# Mutations in a minibinder against A-type ATP synthase subunit F

The target was A-type ATP synthase subunit F from Thermoplasma acidophilum.

Target sequence: MESCITVIGERDVVLGFRLLGIQHTIIAEGKDLLKKFLEVFQNPQCNIIIVSENVKNMMDKRTLRSVEISSKPLVVFIPLPGVREEETIEEMAKRILGIDIGNV

Starting binder: QNAMSKKILRTAKKLKYQEVKEFLEKGEDEKQEIEENVSGKERDKKIDELSLEYAKRMKAKMKKYELFMKKLSKALEEVNQ

The predicted pose of the binder on its target:
């Protein structure tokens, strides 16, 4: 397993990372997305896998946990479009539930 | 190279933000249910208990997130060598 990055996902996801110079890319959608991700995760060439968030809903809880705690490879999920970070997590926690996580 | 690392780190931060938002919104739904079905001091007690539980779970989530970001930053440094 080498120090490199594999990107797996829908065409738009993958092409964005190719423009940044990542060579190890796999375009996959739907059922093919899960199949390809698991094949790469179980026998990784690279120590970092970047994968479309859509794959999370396709895995059972046990598999998802194994992916989330993995250190070799590290798995980074790509969030769906439209995520905006207009406030800090601390501000959001206080606004929604009135909790102060900086002191808890 | 550096742009790649910045994009990957920003992507990981966006996912964490999304996960936290969904978690907090679930708590907001639970709080609203308490407000609609419980009154008086018992309502206030149940809301305080909910807030304490969610604060504890948030602290745990933030620690896991910090560890993940540390590992990711180190792995990205190795990729760039």
């Amino acid at each position: 397993m080498e120090s490199c990055i594999t990107v797996i996902g829908e065409r738009d996801v993958v092409l964005g990372f190719r423009l940044l110079g990542i060579q190890h890319t796999i375009i996959a959608e739907g059922k093919d997305l899960l199949k390809k991700f698991l094949e790469v995760f179980q026998n990784p060439q690279c120590n970092i896998i970047i994968v479309s968030e859509n794959v999370k809903n396709m895995m059972d809880k046990r598999t998802l946990r194994s992916v989330e705690i993995s250190s070799k490879p590290l798995v980074v999920f790509i969030p769906l479009p439209g995520v905006r970070e207009e406030e800090t997590i601390e501000e959001m926690a206080k606004r929604i539930l009135g909790i102060d996580i900086g002191n808890v | 190279q550096n742009a790649m690392s910045k994009k990957i780190l920003r992507t990981a931060k966006k996912l964490k933000y999304q996960e936290v938002k969904e978690f907090l919104e679930k708590g907001e739904d639970e709080k609203q249910e308490i407000e609609e079905n419980v009154s008086g001091k018992e309502r206030d007690k149940k809301i305080d208990e909910l807030s304490l539980e969610y604060a504890k779970r948030m602290k745990a989530k933030m620690k896991k997130y910090e560890l993940f970001m540390k590992k990711l930053s180190k792995a990205l440094e190795e990729v760039n060598q």

All structures, and the interface effects judged from them, were computed rather than measured.

## Nonpolar contacts along both binder helices

The first step combined I8F, K56F and L76F. Binder I8 had rested on target I50 and L76 on target I48, while binder K56 only grazed target V104. The variant ranked far worse, so the start remained the incumbent. No reliable pose emerged; the rings may have been too bulky against the target's strand.

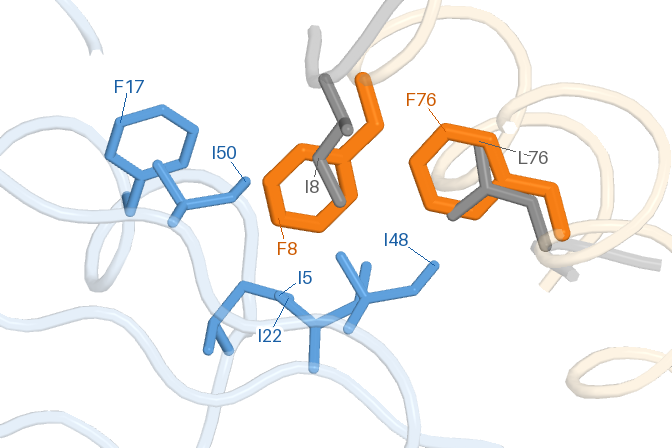
I8F and L76F near target I48 and I50, with old side chains gray, new ones orange and target residues blue. Throughout, dashed lines are the polar contacts of just the one model drawn; the discussion ignores those that don't recur across predictions.

E25S and E28L replaced two helix 1 glutamates, which respectively brushed and packed against target I96. The pair was probably unfavorable in the calculation and was dropped. Binder L28 still met target I96, but S25 had no stable partner, and binder E19 lost its salt bridge to target K56, a possible cost.

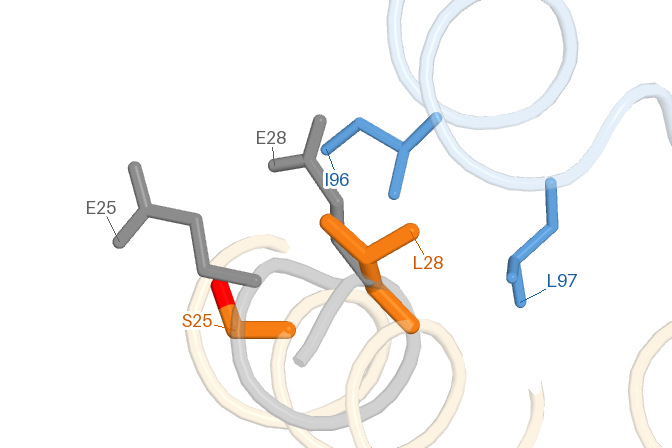
E25S and E28L beside target I96 and L97.

Y17L and K21L changed two residues lying on target M92; the tyrosine also reached target R84 and E85. This step was predicted to be very harmful. The binder could not be placed with confidence, perhaps because leucine lacked the reach of the original side chains.

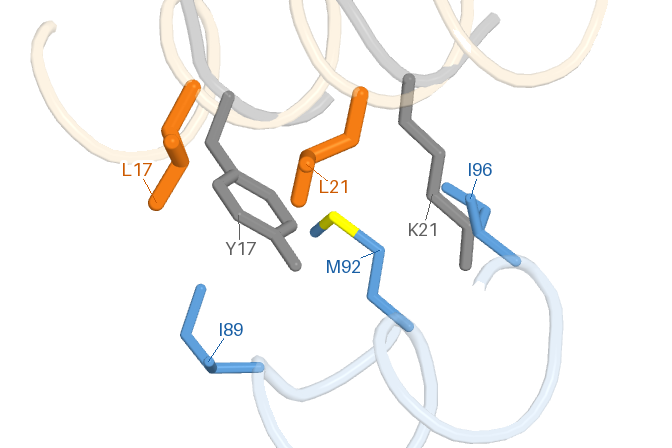
Y17L and K21L near target I89, M92 and I96, with the old binder laid onto the new pose.

Next came E19W, K21Y and L76M. Binder E19 had paired with target K56 while sitting near target E68; the other two touched target M92 and I48. The calculation strongly disfavored the set. Without a dependable pose, the lost charge pair and added bulk were only candidate causes.

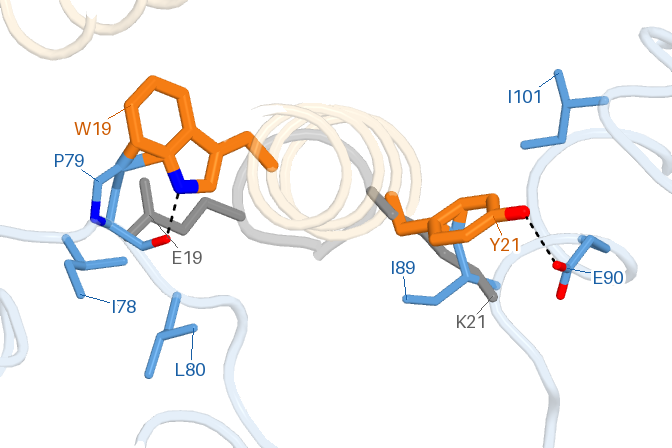
E19W and K21Y near target P79, L80 and I89, with the old binder superimposed on the new pose.

K59L and E78T lay on helix 2, where K59 had packed against target V104 and hydrogen-bonded to its backbone, and E78 skimmed target S3 and N47. They were expected to hurt. Binder T78 gained a hydrogen bond to target S3, but L59 held no lasting contact, suggesting that the new bond did not repay the loss.

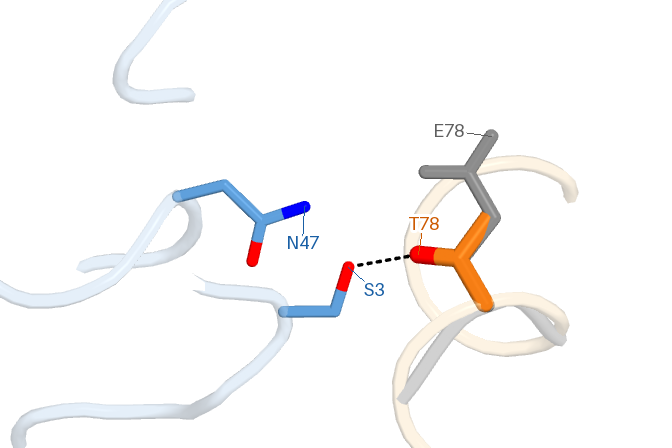
E78T beside target S3 and N47.

L24I, F68V and V79Y altered three nonpolar contacts: the leucine with target M92, A93, I96 and L97, the phenylalanine with target L74, and the valine with target S3, C4 and I5. The result ranked far worse. No trustworthy pose showed which change of shape mattered.

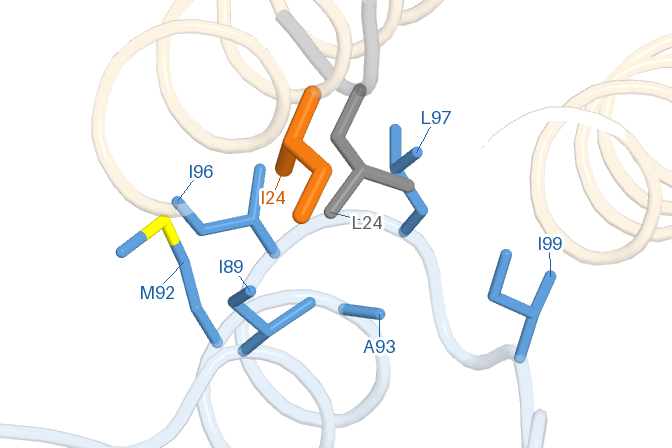
L24I among target M92, A93, I96 and L97.

## The target's ends and loops

S51K lengthened a serine that scarcely reached target L97 and I99, and V79I enlarged the valine on target S3, C4 and I5. The pair probably ranked worse. Binder K51 packed against target I99 and I79 kept the valine's partners; losses elsewhere, including the salt bridge to target K56, may have offset the gain.

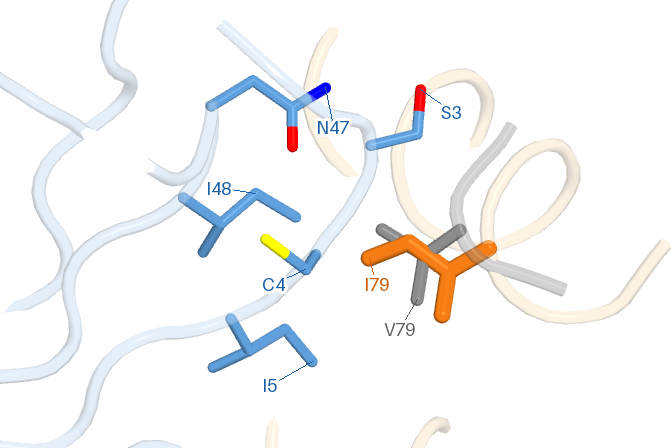
V79I against target S3, C4 and I5.

V20Y, A55M and V79N followed. Binder V20 had touched target I89 and M92, A55 target I99 and V104, and V79 the target's N-terminal residues. The combination was computed to be highly unfavorable. Its placement was uncertain; crowding at the two small positions or lost nonpolar packing could have contributed.

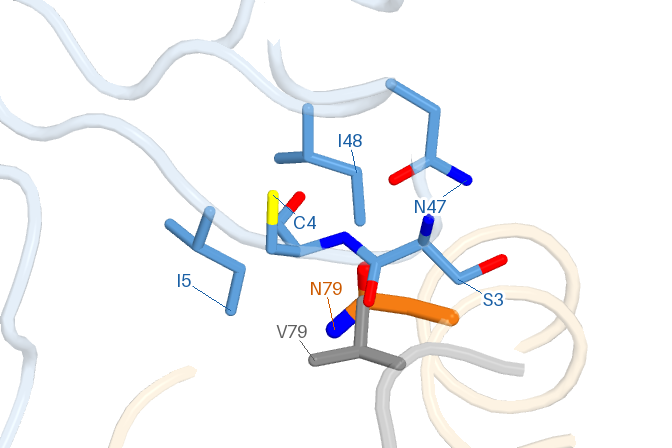
V79N near target S3, C4 and I5.

E28L, at the contact with target I96, was then paired with S51K, at the fringe of target L97 and I99. The calculation disfavored this step. The new side chains met target I96 and I99, but binder Y17 and K59 lost their packing on target R84 and V104, which possibly mattered more.

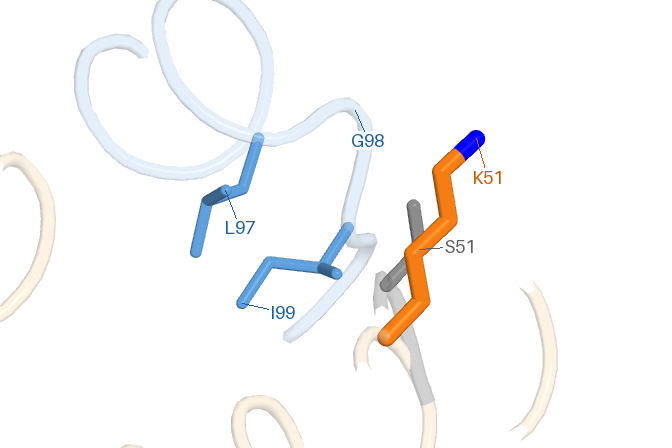
S51K beside target L97, G98 and I99.

K14L replaced a lysine resting on target P79, together with S51K at the serine near target L97 and I99. The variant ranked far better and became the incumbent. Binder L14 lay against target V83 and R84, K51 met target I99, and binder K13 gained a salt bridge to target E85. Leucine plausibly suited the valine and the arginine's aliphatic stem without bringing a like charge. S51K had appeared in two rejected pairs, which pointed toward K14L without isolating it.

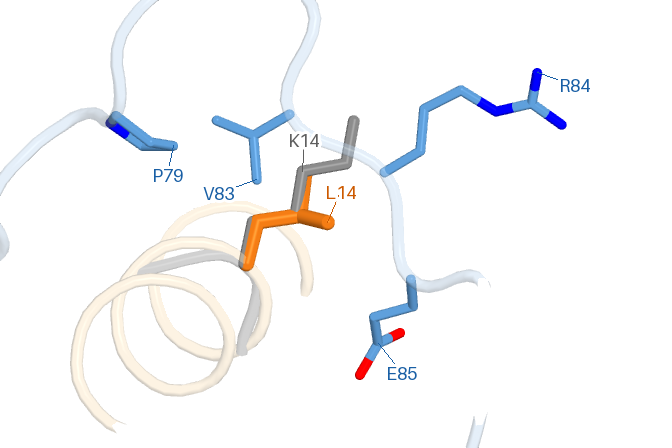
K14L among target P79, V83, R84 and E85.

## The target's central strand and C-terminal helix

K16F changed a lysine with no regular target partner, and M58L a methionine on target I101. Together they were expected to hurt greatly, and neither was kept. No credible pose was obtained, leaving the cause unexplained.

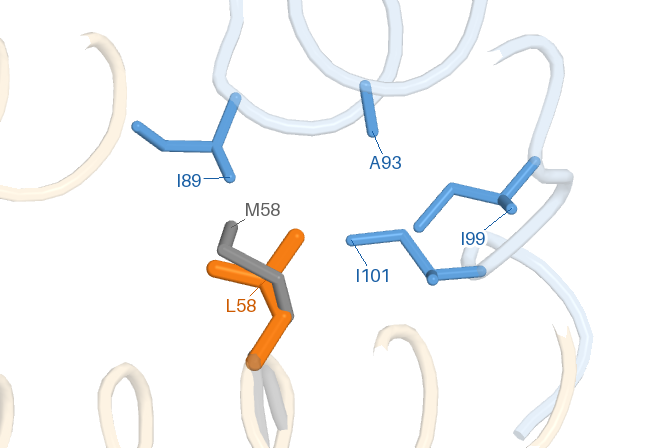
M58L near target I89 and I101.

L15S removed a leucine touching target E53, F77 and P79, while K71R replaced a lysine that hydrogen-bonded to target S71 and lay on L74. The pair was predicted to be slightly helpful and was carried forward. Binder S15 hydrogen-bonded to the backbone of target F77, R71 packed against target S71 and L74, and binder F68 added target V75 and V76. A small hydroxyl may have suited the strand's backbone, though the two effects were not separated.

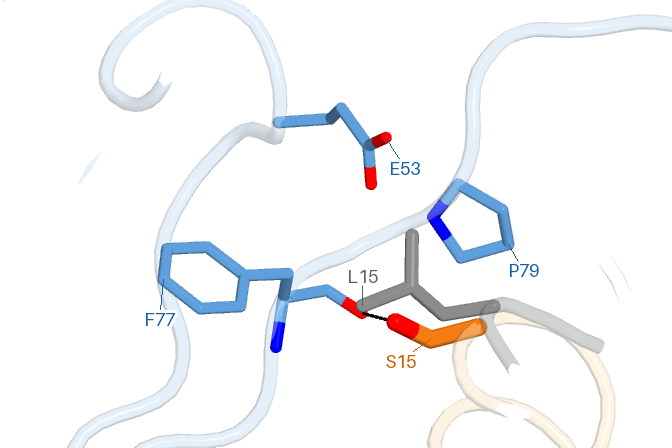
L15S beside target E53, F77 and P79.

The next step made Y17K, R71K and A75K. The tyrosine had contacted target R84, E85 and M92, the arginine target S71 and L74, and the alanine target I48. The ranking hardly moved, and the incumbent stayed. Binder K17 hydrogen-bonded to the backbone of target R84, E85 and E87, and both other lysines bonded to target S71. Packing lost by binder L14 and V20 may have cancelled these gains.

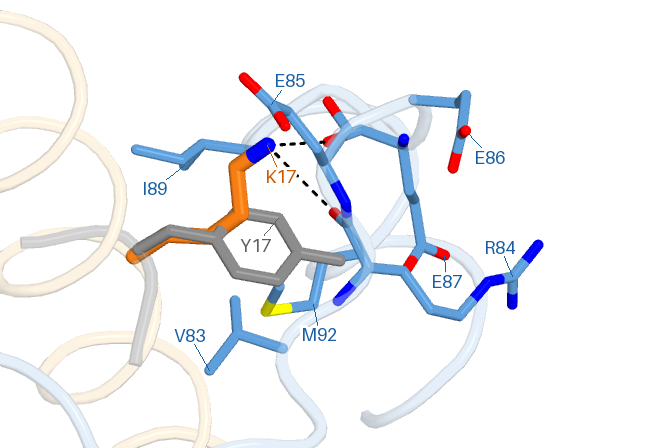
Y17K near target R84, E85, E87 and M92.

K21Q and M58L, at contacts with target M92 and I101 respectively, were predicted to be harmless but offered no advantage and were not retained. Binder Q21 still lay on target M92, suggesting that this contact did not need a charge, and L58 touched both target I89 and I101.

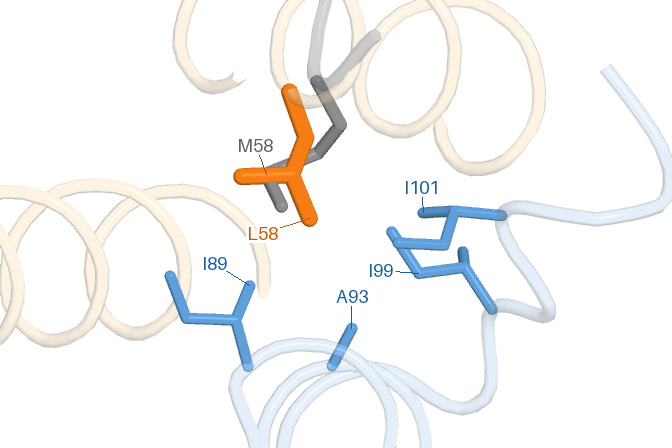
M58L with target I89, A93, I99 and I101.

E28K reversed a charge beside target I96, and R71K shortened the residue on target S71 and L74. The calculation was indifferent, so the incumbent stood. Binder K28 kept the packing, presumably through its aliphatic stem, and K71 regained the hydrogen bond to target S71.

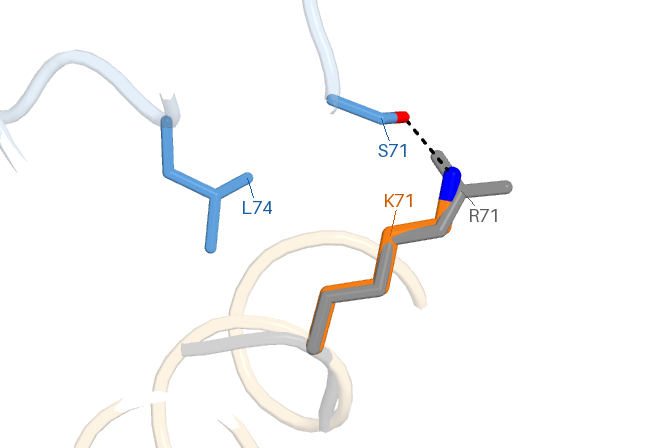
R71K beside target S71 and L74.

## The face of binder helix 1 and its helix 2 neighbors

M4K replaced a methionine on target I5 and I22, and K51A trimmed the lysine on target I99. The pair was computed to be neutral and was set aside. Binder K4 kept both partners, whereas A51 barely reached the target, implying that a long side chain there was dispensable.

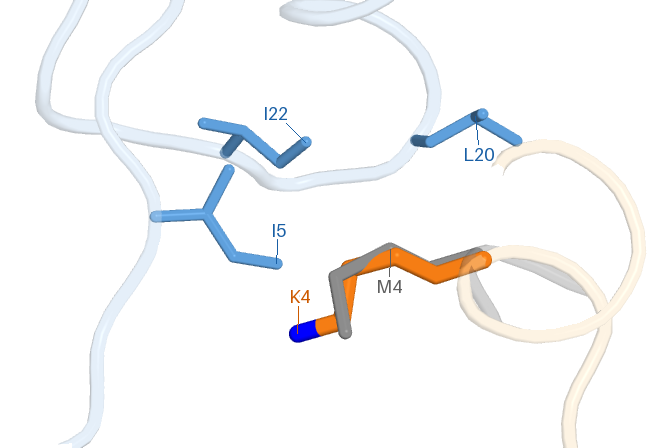
M4K near target I5, L20 and I22.

K7M, K16F and M58L were then combined. Binder K7 had lain on target F17 and L20, K16 had no consistent partner, and M58 touched target I101. Slightly favored by the calculation, this variant became the incumbent. Binder M7 packed against target L20, F16 grazed target I89, and L58 spanned target I89 and I101. The last two mutations had ranked far worse as a pair, so their effect apparently depended on context: either methionine's fit to a nonpolar patch or the intervening L15S and K71R.

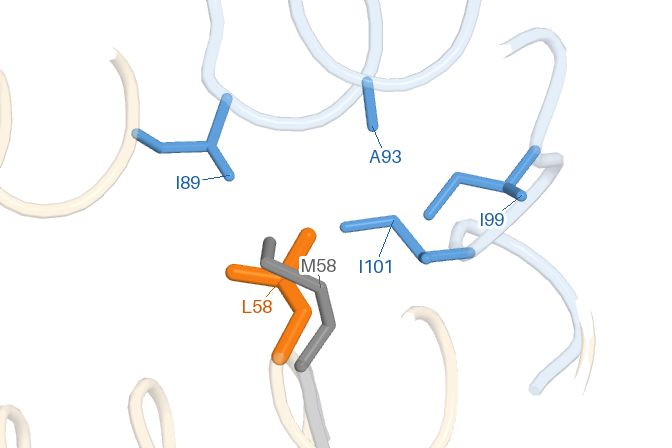
M58L alongside target I89 and I101.

Y17F removed the hydroxyl from a ring on target R84, E85 and M92. Its companion, Q18R, replaced a glutamine that touched target P79 and V83 and hydrogen-bonded to target E53 and the L80 backbone. The variant ranked about level and was not adopted. Binder F17 met target I89 and M92, and R18 formed a salt bridge with target E53, perhaps balancing the lost bridge between binder K13 and target E85.

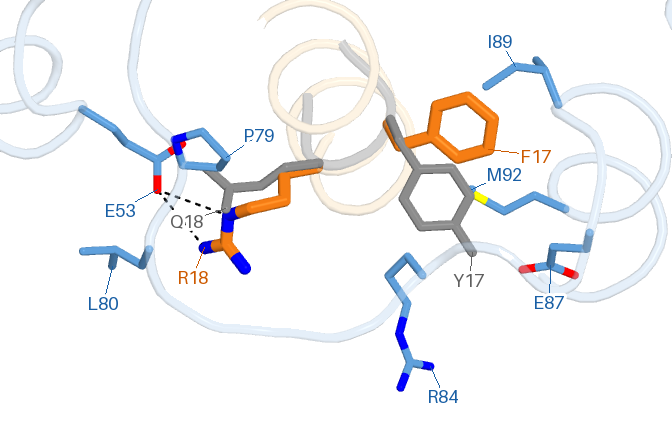
Y17F and Q18R near target E53, P79, I89 and M92.

I8L, T11S and L24Y changed residues lying respectively on target I50, target I78 and the target patch of M92, A93, I96 and L97. They were predicted to be very harmful. Binder L8 added target F17, S11 shifted to target P79, and Y24 kept the leucine's partners, while binder S15 lost its bond to target F77. Helix 1 may have seated less well, but no single mutation could be blamed.

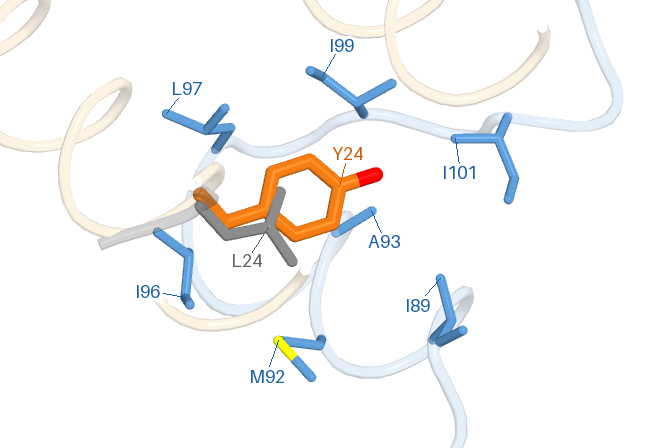
L24Y against target M92, A93, I96 and L97.

## The whole interface

The best design carried K7M, K14L, L15S, K16F, S51K, M58L and K71R, and ranked far better than the start.

Final binder: QNAMSKMILRTAKLSFYQEVKEFLEKGEDEKQEIEENVSGKERDKKIDELKLEYAKRLKAKMKKYELFMKRLSKALEEVNQ

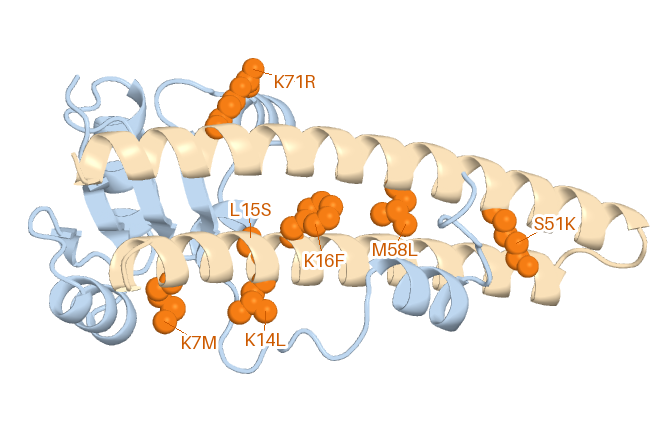
The final complex, with the target pale blue, the binder pale orange and side chains differing from the start as orange spheres.

The predictions favored a largely nonpolar binder face with closely fitted side chains. Binder I8, T11, F68, L72 and L76 covered the target's strands, V79 its N-terminus, and V20, L24, L58 and M62 its C-terminal helix. The largest gain included leucine at binder position 14, beside the target loop from P79 to R84. Polar residues fitted where they had partners: binder S15 with the target F77 backbone, Q18 with target E53, and R10 and K13 with target E85.

Binder positions 4, 51 and 71 tolerated alternatives, and position 17 accepted tyrosine, phenylalanine or lysine, all long enough to reach target M92. The calculation disfavored combinations that put aromatic rings at binder positions 8, 19, 20, 21, 24, 76 or 79, or that removed K59 from target V104. Because every step changed several residues, these predicted preferences applied to combinations and were less certain for any single mutation.